Design review of a minibinder against a Cellulomonas PIN domain protein

The binder covered a mostly helical surface on a PIN domain-containing protein from Cellulomonas. Leucines, phenylalanines and prolines gave that surface a hydrophobic patch, and several arginines and an aspartate added charge nearby. All structures and binding outcomes here came from computer prediction, and none was measured in the lab.

Target sequence: MSAPSSGPWPRPPGDGGVLPQPRPAGDDVGQPPAVPRPVTRVYADGSALSRYLVGAPCRAQWLAWTAEHESRLVTTPLGLTELRRVAQPRGIDATGVAHDVEERLEVIRFSDQTLKAATKVSGVLPPFVALHIGAALAHPDVSSVATYDVQLAQVSALHGLTVVSPGWPSSWWEREG

Starting minibinder of 71 residues: SLEEQFRELAREARRRLRAGGVSPSVIRFVLAFANQALEEAASSEGGTLTEDDIEHFATLVDDVLKSRRRR

Backbone model:
């Protein structure tokens, strides 16, 4: 029973030392429009979307980030299915949250292009990860991927997409040997 | 069972995708996706396929076919 250096979860960086932006600490009203001039969207998989659920690690940081960026989020039916799978065993309140998320996010439908992109990487990645990255790469406005899955983060970074994981350290996916 | 229903949907999906002119590599990916869904359901703590899994797979197949016959 080794004494792990940090216990079973990576500690969310709470006040992280790195972030500061007193959001909304400053002021909820009158926040400058950091939003939507976007030529860019953020693709979220189910690991990111499950941070909406009560009890999820980094939920506070995720919610703070989505307060600024939720209009940029896109996902696929796979991301929504992953969210519902995490929510279902947590009971009816969690499944209600998942339903509310599904109602307000933009969903990219699968296409021949998405699956062609996924098949190019599926020999080295699990099919679910391959489908996520295939959707992100096939959507012209996506520049970022929100995820806490290490394989999706790594492949996203390899393709030049910015990885978003509120509450985790920068470049956390590079820790693997 | 839902697992039997899912496997039947995967078999039918192969036929539908071939009839729709979808390339063999994409068909193989869709079937690999179905296999991962079955494996995740069998091994996860949540432990079982759901009707949402079945609907998601059916939607994936329908969306692919719609994207090919837009005209």

The binder's second helix lay along the target's L115, P127, F128 and L131, while its third helix reached target residues L78, T81, R84, R85 and the stretch from R109 to D112. Each variant was made from the incumbent, the best design up to that point, and compared with it.

The first variant, S25K/F29I, changed the second helix in two places. Binder S25 had only grazed target T119, whereas F29 had nestled among the target's L115, A118, T119, S122, P127, A130 and L131. Predicted binding was weaker, and the model could not place the variant reliably. Isoleucine probably could not fill the space the ring had occupied, although the lysine may have shared the blame.

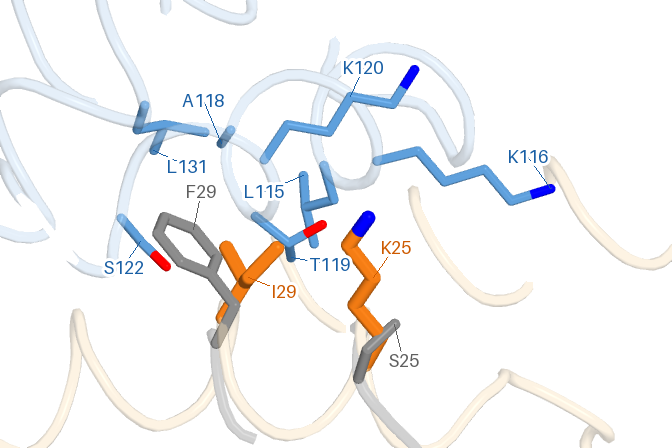
S25K/F29I laid onto the earlier pose, with old side chains in gray, new ones in orange, and target residues including L115, T119 and L131 in blue. The close-ups each come from a single predicted structure, whose polar contacts are dashed; the discussion ignores those that don't recur across predictions.

A41I enlarged a second-helix alanine that had brushed the target's R85. The modelled interaction stayed about the same, and the change was not kept. Isoleucine made equally faint contact with R85, suggesting that extra bulk had little to engage there.

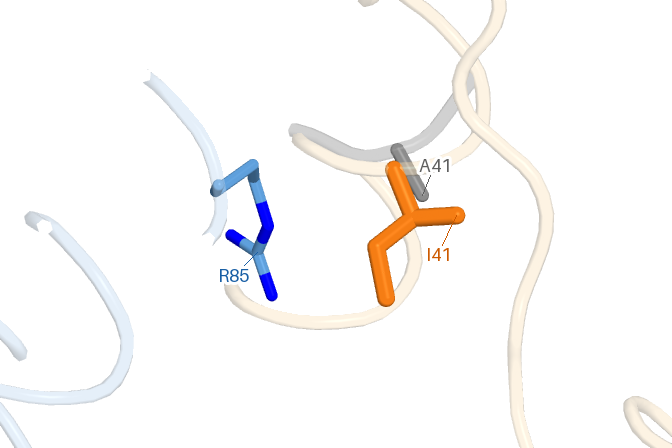
A41I beside target R85.

V26E put an acid in the second helix where valine had rested against target L115. By the model, this variant was far less likely to bind, and no dependable bound structure emerged. A carboxylate is costly to strip of water beside a leucine, and the target's nearby D112 may also have repelled it.

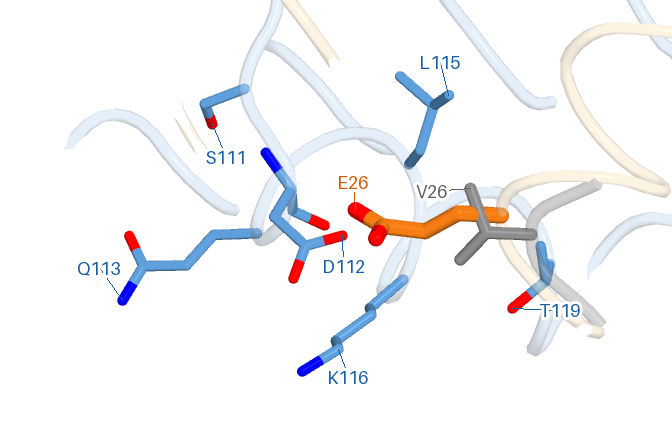
V26E laid onto the earlier pose, near target D112, L115 and K116.

L60E replaced a third-helix leucine that had leaned on the target's F110. The change was computed to be strongly unfavorable, leaving the binder's position uncertain. The likely cause was the loss of a nonpolar partner for the aromatic ring, with a charge left in its place.

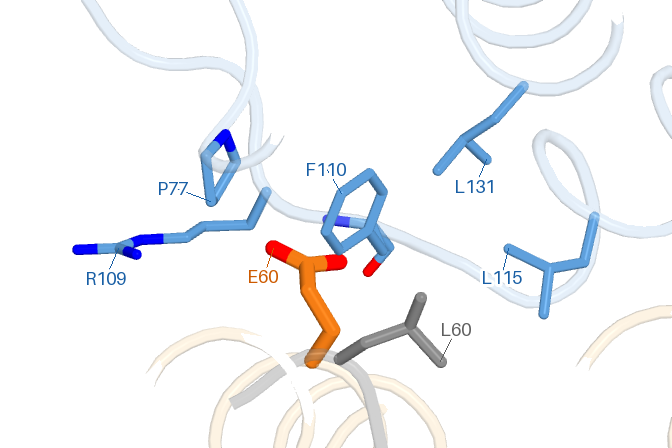
L60E overlaid on the earlier pose, with target F110, L115 and L131.

D63N exchanged an acid for an amide in the third helix, where the aspartate had lain against target R109 and F110. The modelled interaction got weaker, with no clear docking arrangement. Since asparagine is nearly the same size, the negative charge beside R109 was probably what mattered.

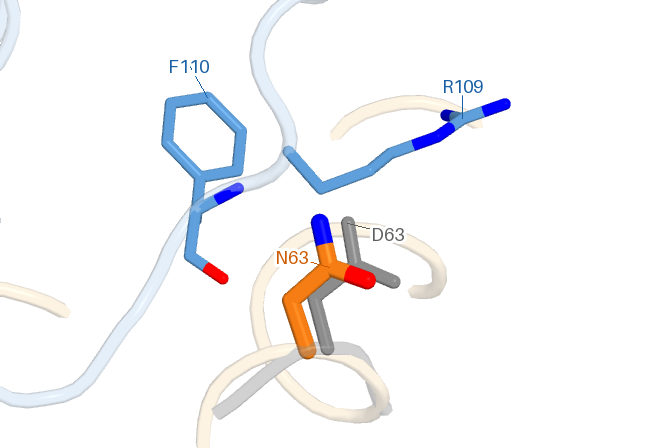
D63N overlaid on the earlier pose, next to target R109 and F110.

D53Q altered another third-helix aspartate, which had formed a salt bridge with the target's R85. This was expected to reduce affinity, and the model did not settle on a placement. Glutamine can hydrogen bond to arginine, but it presumably could not replace the attraction between opposite charges.

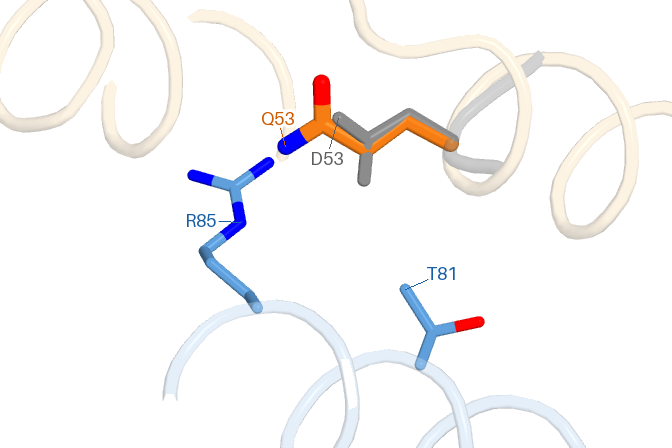
D53Q laid onto the earlier pose, with target T81 and R85.

S25A, still on the starting design, removed the hydroxyl from the serine that had grazed target T119. Predicted binding was stronger, and this variant became the incumbent. Alanine touched T119 just as lightly, so the contacts did not explain the gain. Its greater preference for helices may have steadied the binder's second helix.

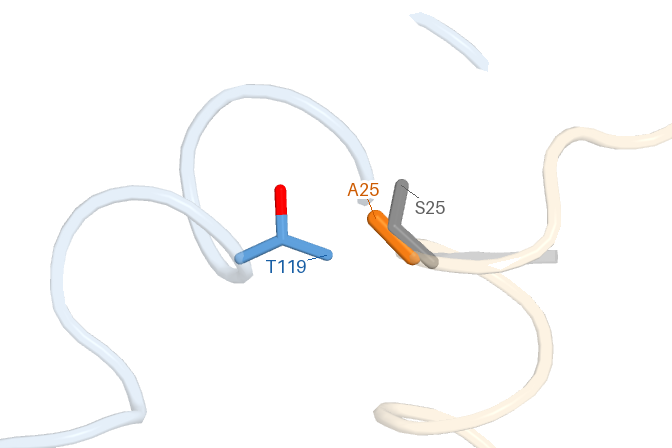
S25A beside target T119.

E45P placed proline in a binder loop, where glutamate had made glancing contact with the target's G7. The change was computed to be unfavorable and was set aside. Proline had no consistent target partner. Elsewhere, binder F29 lost contact with target A130, binder D63 with target F110, and binder S67 lost its hydrogen bond to the backbone of target D112. A stiffer loop may have nudged both helices.

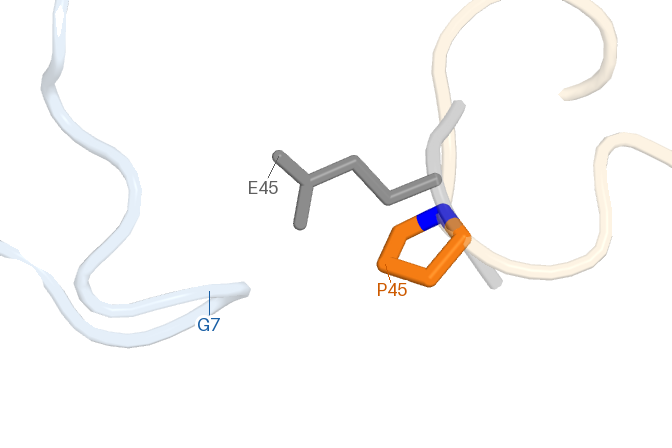
E45P with target G7.

E45P/V64T combined that loop change with one in the third helix, where valine had sat against target L115. The pair was more likely to bind, by the model, and both changes joined S25A in the incumbent. T64 kept the L115 contact, and P45 again had no lasting partner. Binder S67 traded its hydrogen bond to target D112 for close contact with that residue, binder R68 stopped resting against D112, and binder F29 lost target A130. Because E45P alone had been unfavorable, the gain pointed to V64T, at least alongside the proline. Threonine has valine's branched shape, and its hydroxyl may have suited a partly exposed position.

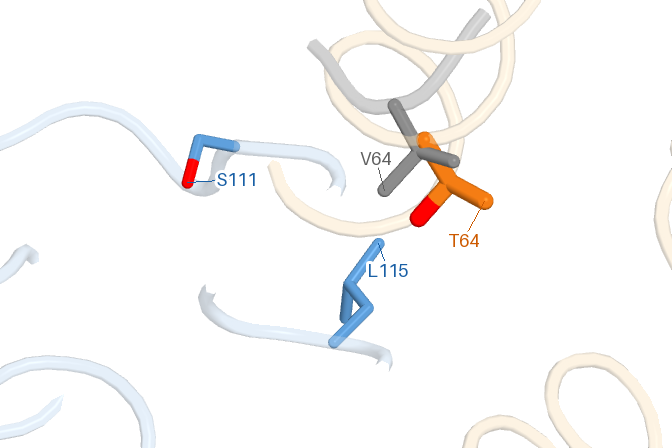
V64T near target S111 and L115.

F33I put a smaller, branched side chain in the second helix, where phenylalanine had touched the target's L78, P127, F128 and L131. The modelled interaction got much stronger, and the change was carried forward. Isoleucine retained all those partners except L78. Binder F29 regained target A130 and binder A32 met target P127, while binder A37 parted from target F128. A more compact hydrophobic residue probably let the helix seat better against this patch.

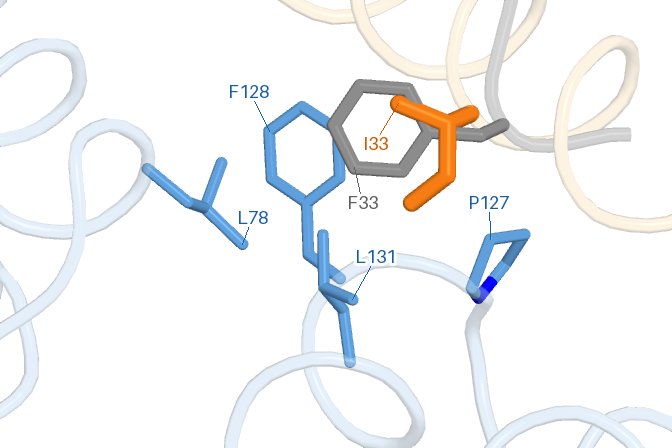
F33I among target L78, P127, F128 and L131.

A25R/D63E changed both contacting helices. Binder A25 had skimmed target T119, while D63 by now lay against target R109 and F110, with a salt bridge to the former and a hydrogen bond to the latter's backbone. Predicted binding was far weaker. R25 still only skimmed T119, E63 kept just a faint contact with F110, and binder V26 came away from target L115. Glutamate preserved the charge but was probably too long for the aspartate's geometry, though its effect could not be separated from the arginine's.

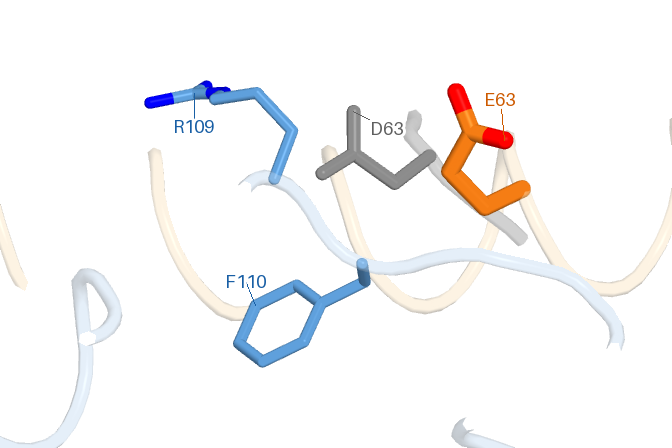
D63E beside target R109 and F110.

H56S shortened a third-helix residue whose ring had fitted against the target's L78, T81 and F110. Expected affinity was essentially unchanged, so the incumbent kept histidine. Serine formed a hydrogen bond with T81, which may have offset the lost ring contacts.

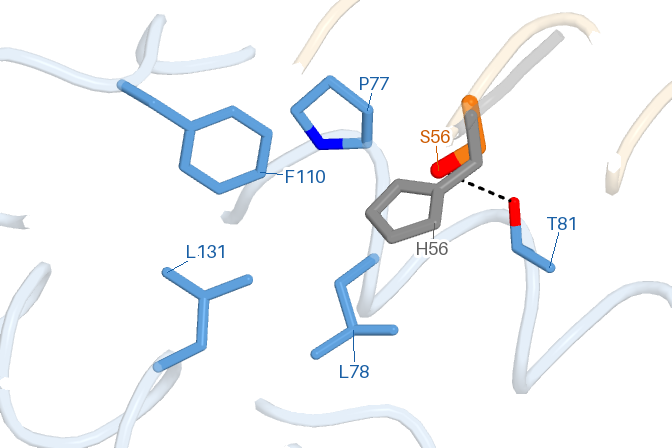
H56S with target residues including L78, T81 and F110.

I33S put a small polar residue where the binder's isoleucine had met target P127, F128 and L131. The model rated this variant less likely to bind. Serine held only F128, and binder A32 lost P127, although binder T59 and L60 gained contacts with target P77 and L131, respectively. Taken with F33I, this suggested that a smaller side chain helped only while it still offered enough hydrophobic surface.

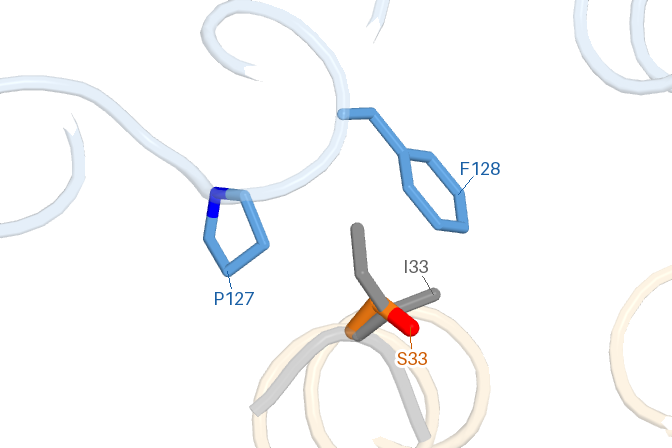
I33S near target P127 and F128, with the old binder laid onto the new pose.

L49E introduced an acid into a binder loop, where leucine had lightly touched the target's R85. The change was expected to reduce affinity. Glutamate nevertheless made closer contact with R85, binder V26 and F29 both reached target T119, and binder T48 formed a hydrogen bond with target Q88. These added contacts did not account for the poorer prediction.

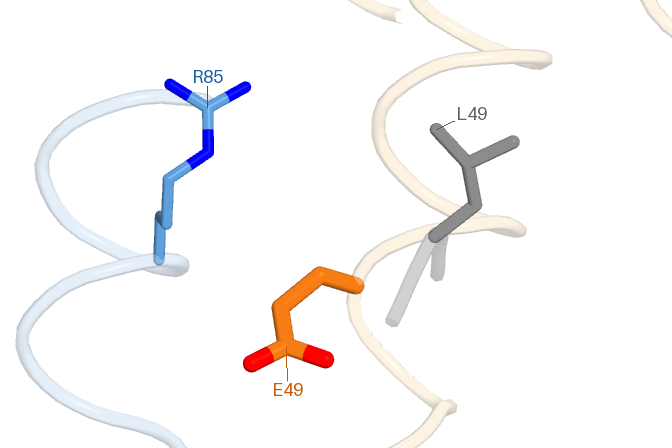
L49E beside target R85.

V26S replaced the second-helix valine that had rested against target L115. The modelled interaction became much weaker. Serine formed a hydrogen bond with target D112, and the binder shifted. Its F29 gained target T119 but left S122, P127 and A130, while its D52 formed a salt bridge with target R85 and its H56 met target F128. As with V26E, a polar replacement seemed to remove a hydrophobic contact that held the helix in place.

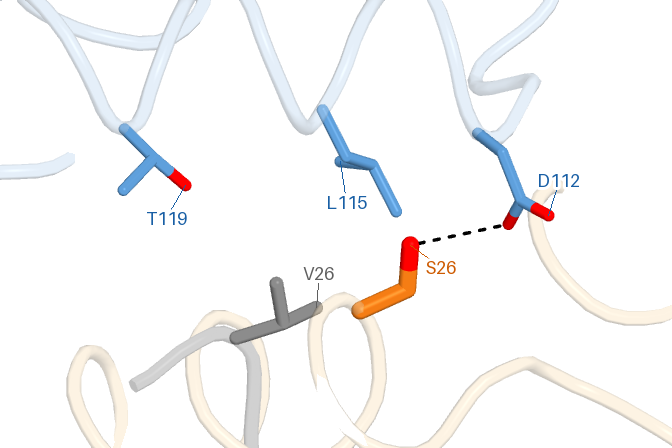
V26S with target D112, L115 and T119.

The best design overall was S25A/F33I/E45P/V64T. The model placed it with confidence, and its predicted binding was far stronger than that of the starting design.

Final sequence: SLEEQFRELAREARRRLRAGGVSPAVIRFVLAIANQALEEAASSPGGTLTEDDIEHFATLVDDTLKSRRRR

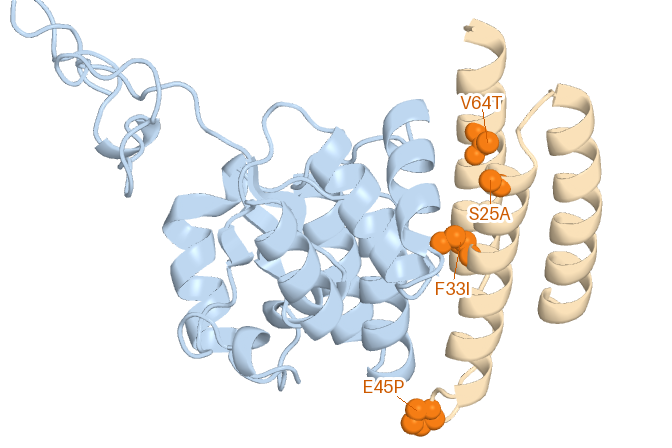
The whole final complex, with the target in pale blue, the binder in pale orange, and the S25A/F33I/E45P/V64T side chains as orange spheres.

On this target, the predictions favored a binder with a closely fitted hydrophobic face: V26 against target L115, F29 among target A118, S122, P127, A130 and L131, and L60 against target F110. The case for the ring at binder position 29 rested on its contacts and one paired change. At position 33, facing target P127, F128 and L131, medium-sized isoleucine was preferred to both phenylalanine and serine. The model also favored binder aspartates at 53 and 63, paired with target R85 and R109, along with alanine at 25 and, in the presence of P45, threonine at 64. Binder Q36 and E40 against target F128, and binder D52 against target R84, were present in both the starting and final interfaces but were never varied.

The predictions argued against polar or charged side chains at binder positions 26, 33 and 60, against neutralizing D53 or D63, and less certainly against lengthening D63. They also disfavored glutamate at 49 and proline at 45 without T64, while isoleucine at 41 and serine at 56 were tolerated without computed benefit.